Interviewer: The target is a Dellaglioa protein annotated as polyketide cyclase / dehydrase and lipid transport.

Target sequence: MNELLFSNTISIESSKETIALLLQNPKFLLKWVPDIIQVDPLDDQKFNIRRTDSALNKNEQLSISTENDTISYQSTGGKLEYTLSFILTSNDTKTLVEECFYLSPNNHSHLPLKLLTPIAKHAFNSNLQGLKKVIEIN

Starting binder: MSEEELESLLEEVREIRSRDDLRLLAKIILRFIRRYRPYISNGGGVDPKERRTQRVVLRVYRRLLRRLQ

Predicted complex (target, then binder):
């Protein structure tokens, strides 16, 4: 069972369908996640991600899945394996995006997760604000 | 964050034995401290939850630096 470490929420002035299409495109990560510097496809649903040298997961593989109004990124191969889920809810012309970070049960990392959780929550929330900005500009 | 959660966090930091892990963690924290500057406007302040998070992170960072000396 995956452990929920934190969640963040944002309201974006765009349709649920537009946001879902952008989140399903892994190259879009280069537009809104500053730490990601390279995205390489492996197959239809798997991608290699390279981040800056200061990132915890400098290299990782992402698998993208979609179920109803939830887009999920499953990360393997890095120091911390996780699932990041985006739950989309339409509210008139806006979409509420709930970003949920789940720790993989297969993790045997010796890293201090209680220390990293508030830092990660802030970093992911900052990136989520960037997502809003990128989508709403266009 | 409660004081019990902070003390548990500081204990986890104490138990890190690898100096490479301590240095990596310090880099990650310093980067967030430098990049995370709440905007302070006239008549408005930083969200209290954000101020608490920043204080916790700074306390942990100071402890890491002592361990790295």
């Amino acid at each position: 069972m995956n452990e929920l470490l934190f969640s963040n929420t944002i309201s974006i002035e765009s349709s649920k369908e537009t946001i879902a299409l952008l989140l399903q495109n892994p190259k879009f990560l280069l537009k809104w996640v500053p730490d990601i510097i390279q995205v390489d496809p492996l197959d239809d649903q798997k991608f290699n991600i390279r981040r800056t040298d200061s990132a915890l997961n400098k290299n990782e593989q992402l698998s993208i899945s979609t179920e109803n109004d939830t887009i999920s990124y499953q990360s393997t191969g890095g120091k911390l394996e996780y699932t990041l889920s985006f739950i989309l809810t339409s509210n008139d012309t806006k979409t509420l995006v709930e970003e949920c970070f789940y720790l993989s049960p297969n993790n045997h990392s010796h890293l201090p997760l209680k220390l990293l959780t508030p830092i990660a929550k802030h970093a992911f929330n900052s990136n989520l604000q960037g997502l809003k900005k990128v989508i709403e500009i266009n | 964050m409660s004081e019990e959660e902070l003390e548990s966090l500081l204990e986890e930091v104490r138990e890190i034995r690898s100096r490479d892990d301590l240095r990596l963690l310090a880099k990650i924290i310093l980067r967030f401290i430098r990049r995370y500057r709440p905007y302070i406007s006239n008549g408005g302040g930083v969200d209290p939850k954000e101020r608490r998070t920043q204080r916790v992170v700074l306390r942990v960072y100071r402890r890491l630096l002592r361990r790295l000396q």

Designer: All structures and binding outcomes here are computed predictions, not measurements.

Interviewer: The first trial changes binder Leu9 to Thr in helix 1, Leu24 to Thr in helix 2 and Arg52 to Glu in helix 3. What happens?

Designer: The starting binder has no reliable placement, so its contacts are unknown. The variant outperforms it in silico and becomes the parent sequence. Thr9 rests on target Leu115, while Thr24 meets target Leu56 and hydrogen-bonds to Lys58. Glu52 makes no lasting contact. Threonine's methyl and hydroxyl may suit that mixed Leu56 and Lys58 patch, though no substitution is isolated.

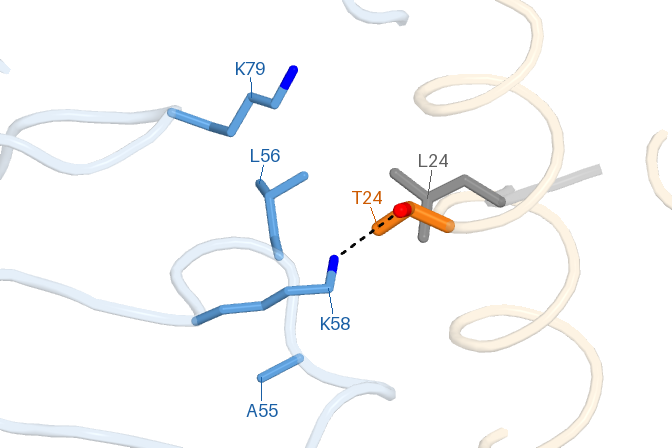
Leu24 to Thr near target Ala55, Leu56, Lys58 and Lys79, with the old side chain gray, the new orange and target residues blue. In every panel, a dashed line is a polar contact in that particular model; a bond that most other predictions lack is treated as absent in the text.

Interviewer: What about Phe32 to Tyr in helix 2 with Thr53 to Ile in helix 3?

Designer: Phe32 lies against target Ile119 and His122, and Thr53 grazes Pro118. Predicted affinity is about level, so the parent sequence stays. Tyr32 keeps both partners and Ile53 settles onto Pro118, perhaps offset by binder Met1 leaving target Lys114.

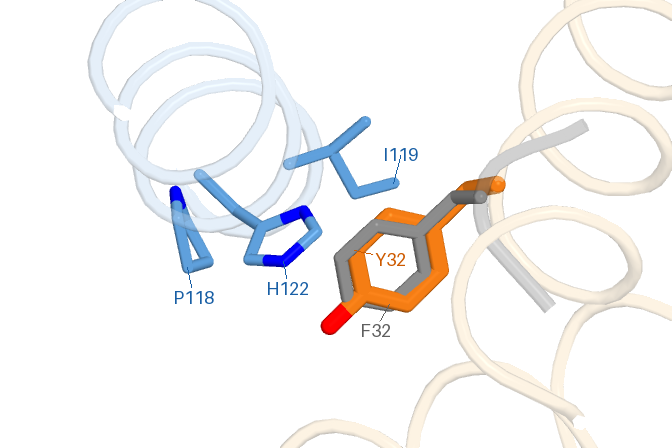
Phe32 to Tyr beside target Pro118, Ile119 and His122.

Interviewer: And Ile28 to Ala with Arg31 to Glu, in helix 2?

Designer: Ile28 touches target Leu56, and Arg31 hydrogen-bonds to Ser54. The pair is predicted to bind worse and is dropped. No dependable pose remains, possibly from losing hydrophobic bulk, a hydrogen-bond donor or both.

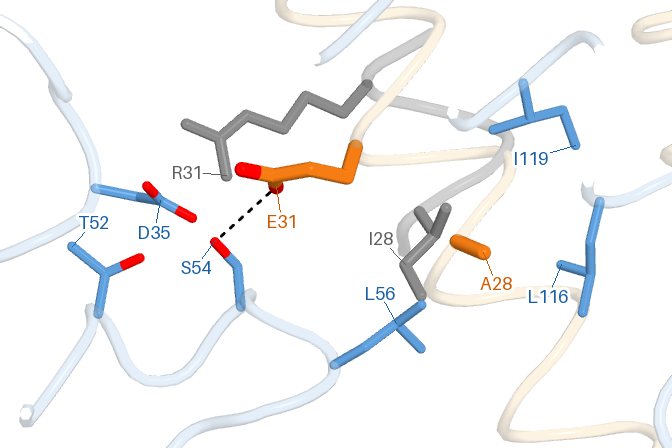
Ile28 to Ala and Arg31 to Glu near target Ser54 and Leu56.

Interviewer: Ser8 to Glu in helix 1, with Arg35 to Asp in helix 2?

Designer: Ser8 has no stable partner, and Arg35 brushes target Ser126 and Asn127. Predicted affinity increases, and both carry forward. Glu8 skims target Lys114, and Asp35 lies against His122. Acidic groups may suit these neighbors.

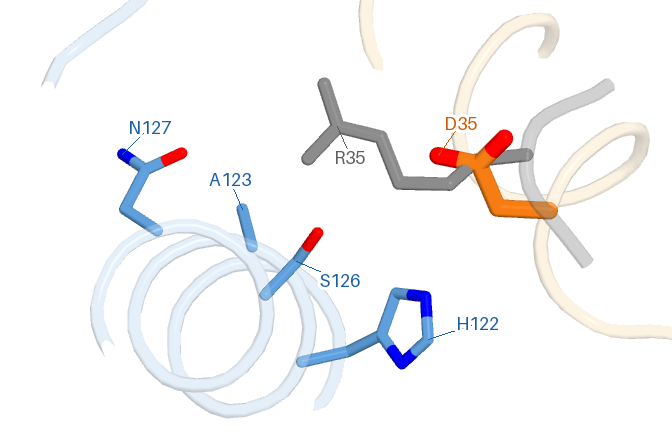
Arg35 to Asp near target His122, Ser126 and Asn127.

Interviewer: How about Glu8 to Arg, with Asp21 to Glu in helix 2?

Designer: Glu8 only skims target Lys114, while Asp21 forms a salt bridge with Lys79. This underperforms in silico and is discarded. Arg8 finds no steady partner, Glu21 scarcely reaches Lys79, and binder Glu5 leaves Lys114. Those losses may outweigh a new bridge from binder Arg31 to the target's Asp35.

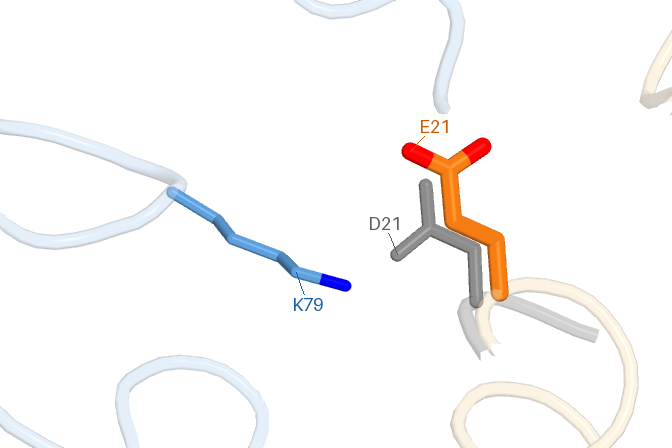
Asp21 to Glu beside target Lys79.

Interviewer: Glu12 to Gln alone, in helix 1?

Designer: Glu12 sits on target Pro112. The variant is predicted to bind better and becomes the parent sequence. Gln12 keeps the same partner, so contacts don't explain the gain. A neutral amide may be easier to hold against nonpolar proline.

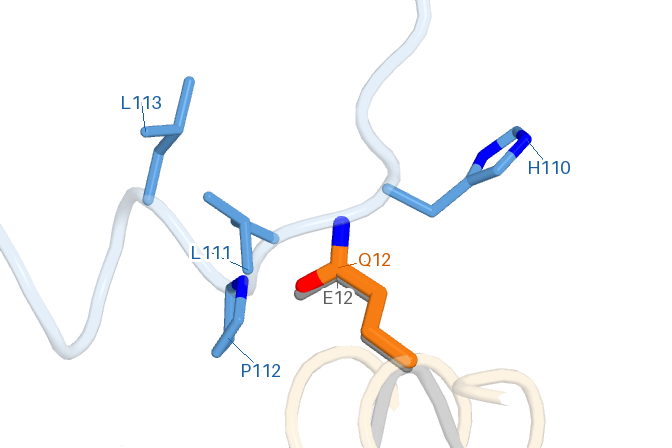
Glu12 to Gln beside target Pro112.

Interviewer: Met1 to Leu at the binder's tip, Glu8 to Met, and Leu25 to Ala in helix 2?

Designer: Met1 touches target Lys114 and Leu115, Glu8 now has no steady contact, and Leu25 covers target Leu111 and Leu116. Predicted affinity decreases sharply, so none is kept. The binder loses its reliable placement. Shrinking Leu25 could leave a hydrophobic gap, but the other substitutions may contribute.

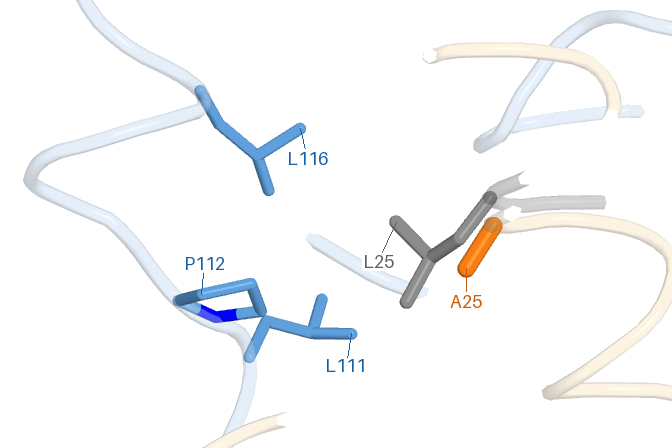
Leu25 to Ala, laid onto the earlier design's pose, near target Leu111 and Leu116.

Interviewer: What of Ile28 to Leu with Phe32 to Leu?

Designer: Ile28 meets target Leu56, and Phe32 meets Ile119 and His122. The pair is predicted to bind far worse and is dropped. Leu28 shifts to Ile119, Leu32 keeps both partners, and binder Leu25 loses target Leu116, though binder Asp35 gains a hydrogen bond to His122. Isoleucine's branching or the aromatic ring may matter beyond hydrophobicity.

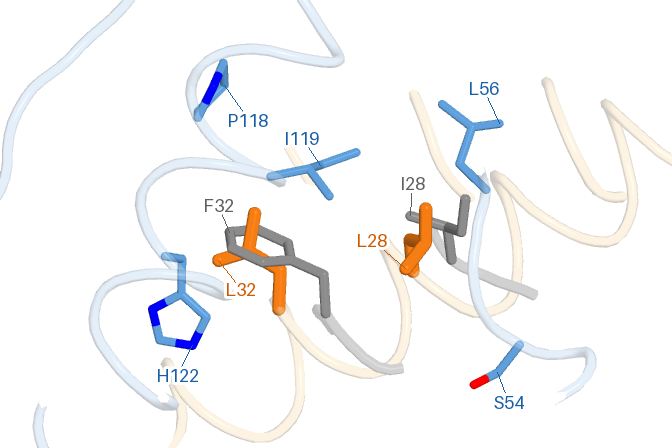
Ile28 to Leu and Phe32 to Leu near target Leu56, Ile119 and His122.

Interviewer: Ile29 to Trp with Phe32 to Tyr, both in helix 2?

Designer: Ile29 rests on target Leu115, and Phe32 on Ile119 and His122. This underperforms heavily in silico, leaving the parent sequence in place. No trustworthy pose emerges. Since Tyr32 was tolerated earlier, crowding by tryptophan seems the likelier cause.

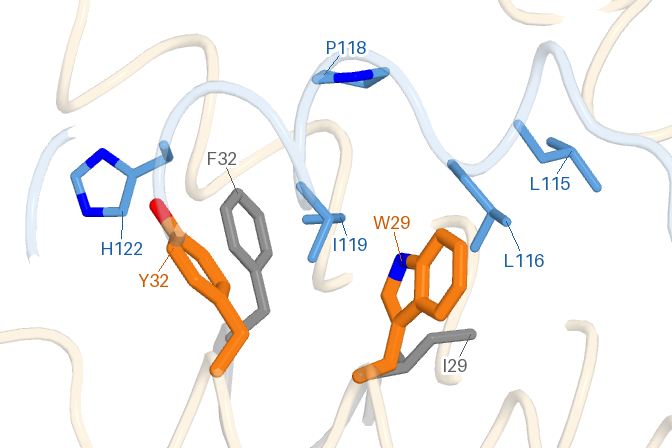
Ile29 to Trp and Phe32 to Tyr near target Leu115, Ile119 and His122.

Interviewer: Along that helix, Thr24 to Trp, Lys27 to Val and Ile28 to Ser?

Designer: Thr24 engages target Leu56 and Lys58, Lys27 touches Ser54, and Ile28 touches Leu56. Predicted affinity decreases, and all are dropped. Trp24 covers target Ala55, Leu56 and Leu116 without the Lys58 hydrogen bond, Val27 disengages, and Ser28 grazes Ile119. Despite some gains elsewhere, binder Thr9 and Ile29 lose target Leu115, suggesting a less favorable seating.

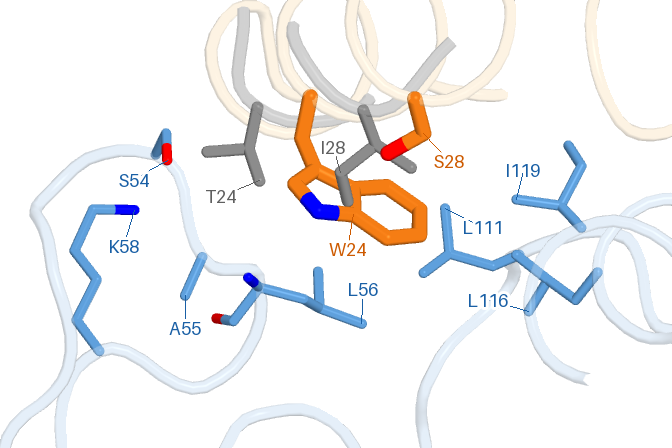
Thr24 to Trp and Ile28 to Ser near target Leu56, Lys58 and Ile119.

Interviewer: In helix 1, Glu5 to Gln with Thr9 to Trp?

Designer: Glu5 forms a salt bridge with target Lys114, and Thr9 sits on Leu115. The variant is predicted to bind worse and is set aside. Trp9 reaches both target residues, but Gln5 disengages, binder Met1 loses Lys114, and binder Ile29 loses Leu115. Added bulk may displace neighbors, and the lost charge could contribute.

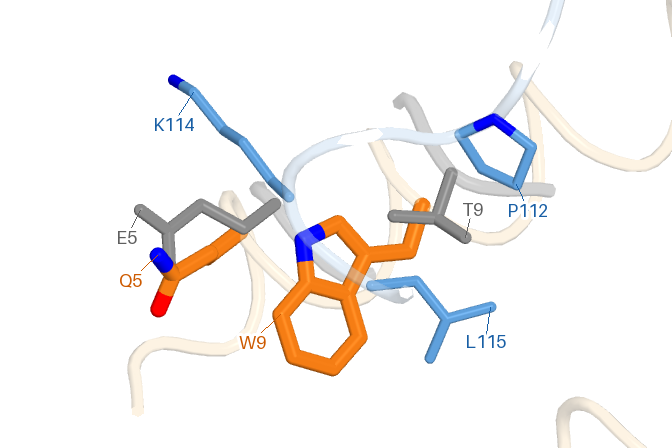
Glu5 to Gln and Thr9 to Trp near target Lys114 and Leu115.

Interviewer: Ile29 to Met with Thr53 to Asn?

Designer: Ile29 contacts target Leu115, while Thr53 currently lacks a steady partner. The pair outperforms the parent sequence in silico and is kept. Met29 retains Leu115, Asn53 meets target Pro118, and binder Asp35 gains packing and a hydrogen bond with target His122. Flexible methionine or the added proline contact may improve the seating.

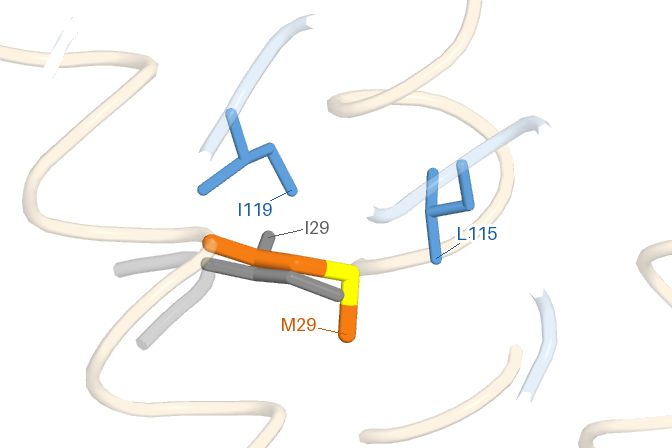
Ile29 to Met near target Leu115 and Ile119.

Interviewer: How does Glu5 to Gln fare with Asp21 to Leu?

Designer: These acids form salt bridges with target Lys114 and Lys79, respectively. Predicted affinity is essentially unchanged, so neither substitution is adopted. Gln5 only brushes Lys114, while Leu21 lies against target Lys79 and Leu111. New hydrophobic contact may compensate for the lost bridges.

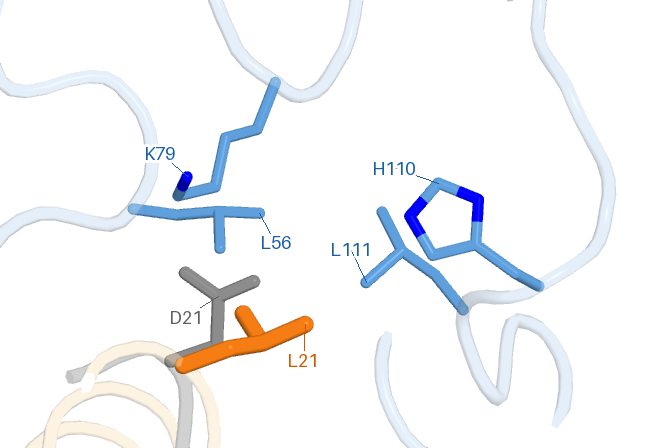
Asp21 to Leu near target Lys79 and Leu111.

Interviewer: Ser18 to Asp in the loop before helix 2, with Asp21 to Leu and Leu25 to Ile?

Designer: Ser18 has no lasting contact, Asp21 pairs with target Lys79, and Leu25 now just grazes Leu116. The trio underperforms in silico and is dropped. Asp18 takes over the bridge and Leu21 packs as before, but Ile25 disengages and binder Asp35 loses its hydrogen bond to target His122. Those losses may outweigh the gains.

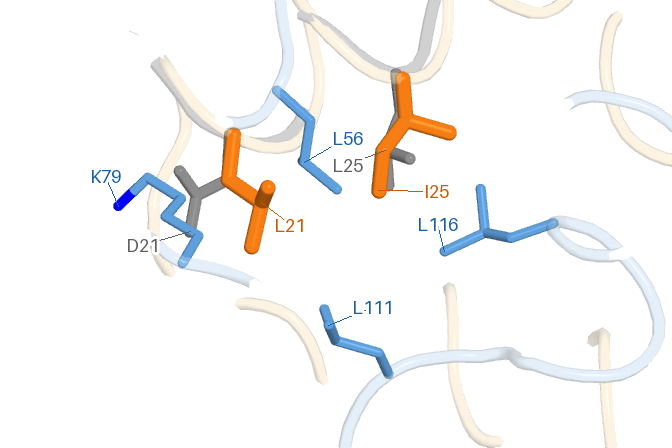
Asp21 to Leu and Leu25 to Ile near target Lys79, Leu111 and Leu116.

Interviewer: And Asp21 to Leu with Phe32 to Tyr?

Designer: Asp21 bridges to target Lys79, and Phe32 rests on Ile119 and His122. Predicted affinity increases, giving a new parent sequence. Leu21 contacts target Lys79 and Leu111, plausibly using lysine's hydrocarbon stem, while Tyr32 keeps the ring's partners. Neither brought a gain in earlier combinations, so context seems to matter and neither earns sole credit.

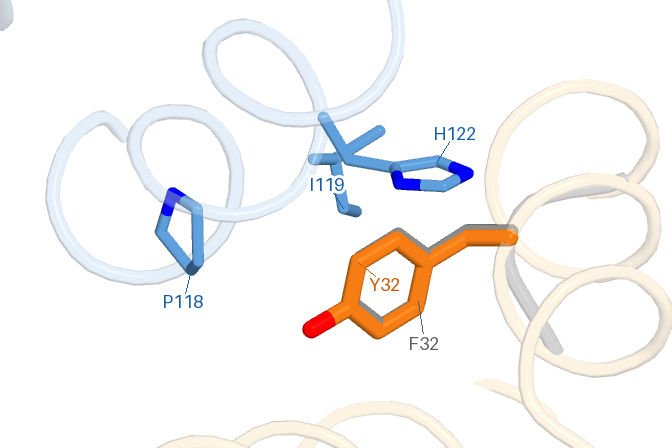
Phe32 to Tyr beside target Ile119 and His122.

Interviewer: Glu5 to Val, with Val56 to Ser in helix 3?

Designer: Glu5 pairs with target Lys114, and Val56 skims Leu115. The variant performs about equally in silico, so the parent sequence stays. Both positions keep their partners, though Val5 cannot form a salt bridge and binder Met1 loses Lys114. Binder Glu8 now bridges to that lysine, possibly compensating.

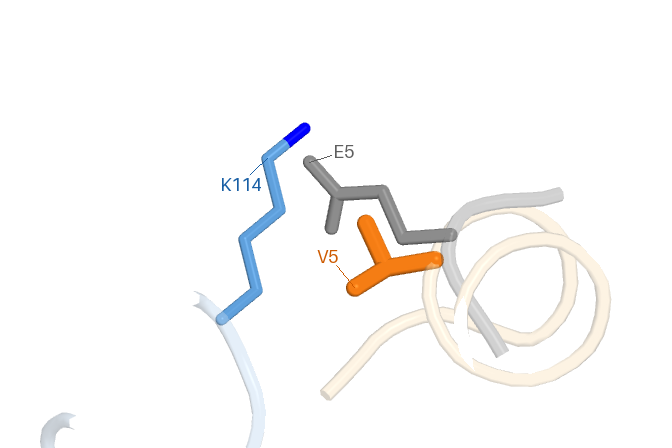
Glu5 to Val beside target Lys114.

Interviewer: Gln12 to Leu with Lys27 to Thr?

Designer: Gln12 sits on target Pro112, and Lys27 on Ser54. The pair is predicted to bind worse and is not kept. Leu12 merely brushes target Ser109, Leu111 and Pro112, and Thr27 hardly reaches Ser54. Binder Val56 gains packing against target Leu115, but binder Val13 and Ile28 lose target Pro112 and Ile119, respectively, suggesting a looser fit.

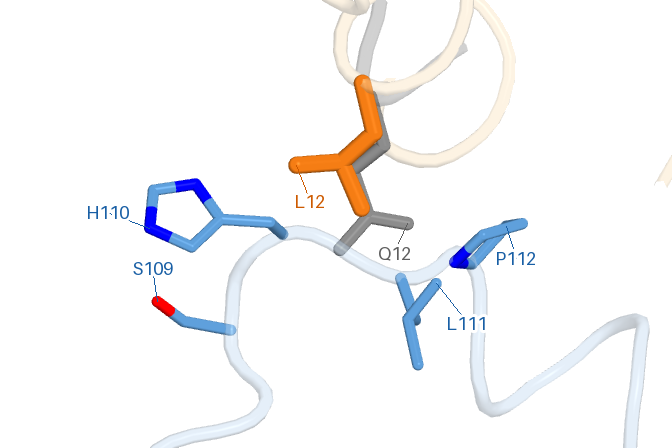
Gln12 to Leu near target Ser109, Leu111 and Pro112.

Interviewer: Which design is best overall?

Designer: The parent sequence formed by adding Leu21 and Tyr32, which is predicted to bind far better than the start, with a confidently modelled interface. It also carries Glu8, Thr9, Gln12, Thr24, Met29, Asp35, Glu52 and Asn53.

Final binder: MSEEELEETLEQVREIRSRDLLRTLAKIMLRYIRDYRPYISNGGGVDPKERENQRVVLRVYRRLLRRLQ

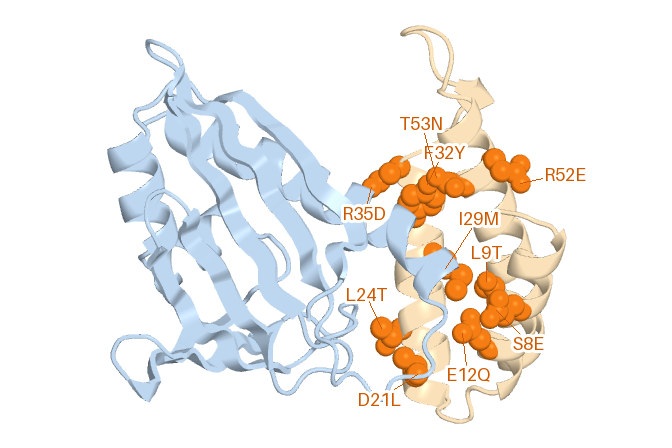
The final complex, with the target pale blue, the binder pale orange and side chains that differ from the start as orange spheres.

Interviewer: What does this target want from a binder?

Designer: The predictions favor moderately sized side chains on its hydrophobic patch: binder Thr9, Met29, Val57 and Val60 around target Leu115, and binder Ile28 across target Leu56 and Ile119. They favor an aromatic ring at binder position 32, with binder Asp35 and Tyr36 hydrogen-bonding to target His122.

Around that core, they favor a small hydrogen-bonding residue at 24 for target Lys58, glutamine at 12 against target Pro112, and, in some combinations, leucine at 21 against target Lys79 and Leu111. Individual salt bridges appear replaceable. The changes to avoid, each seen only alongside others, are tryptophan at binder positions 9, 24 or 29, replacing Leu25, Lys27 or Ile28, and removing the ring at 32.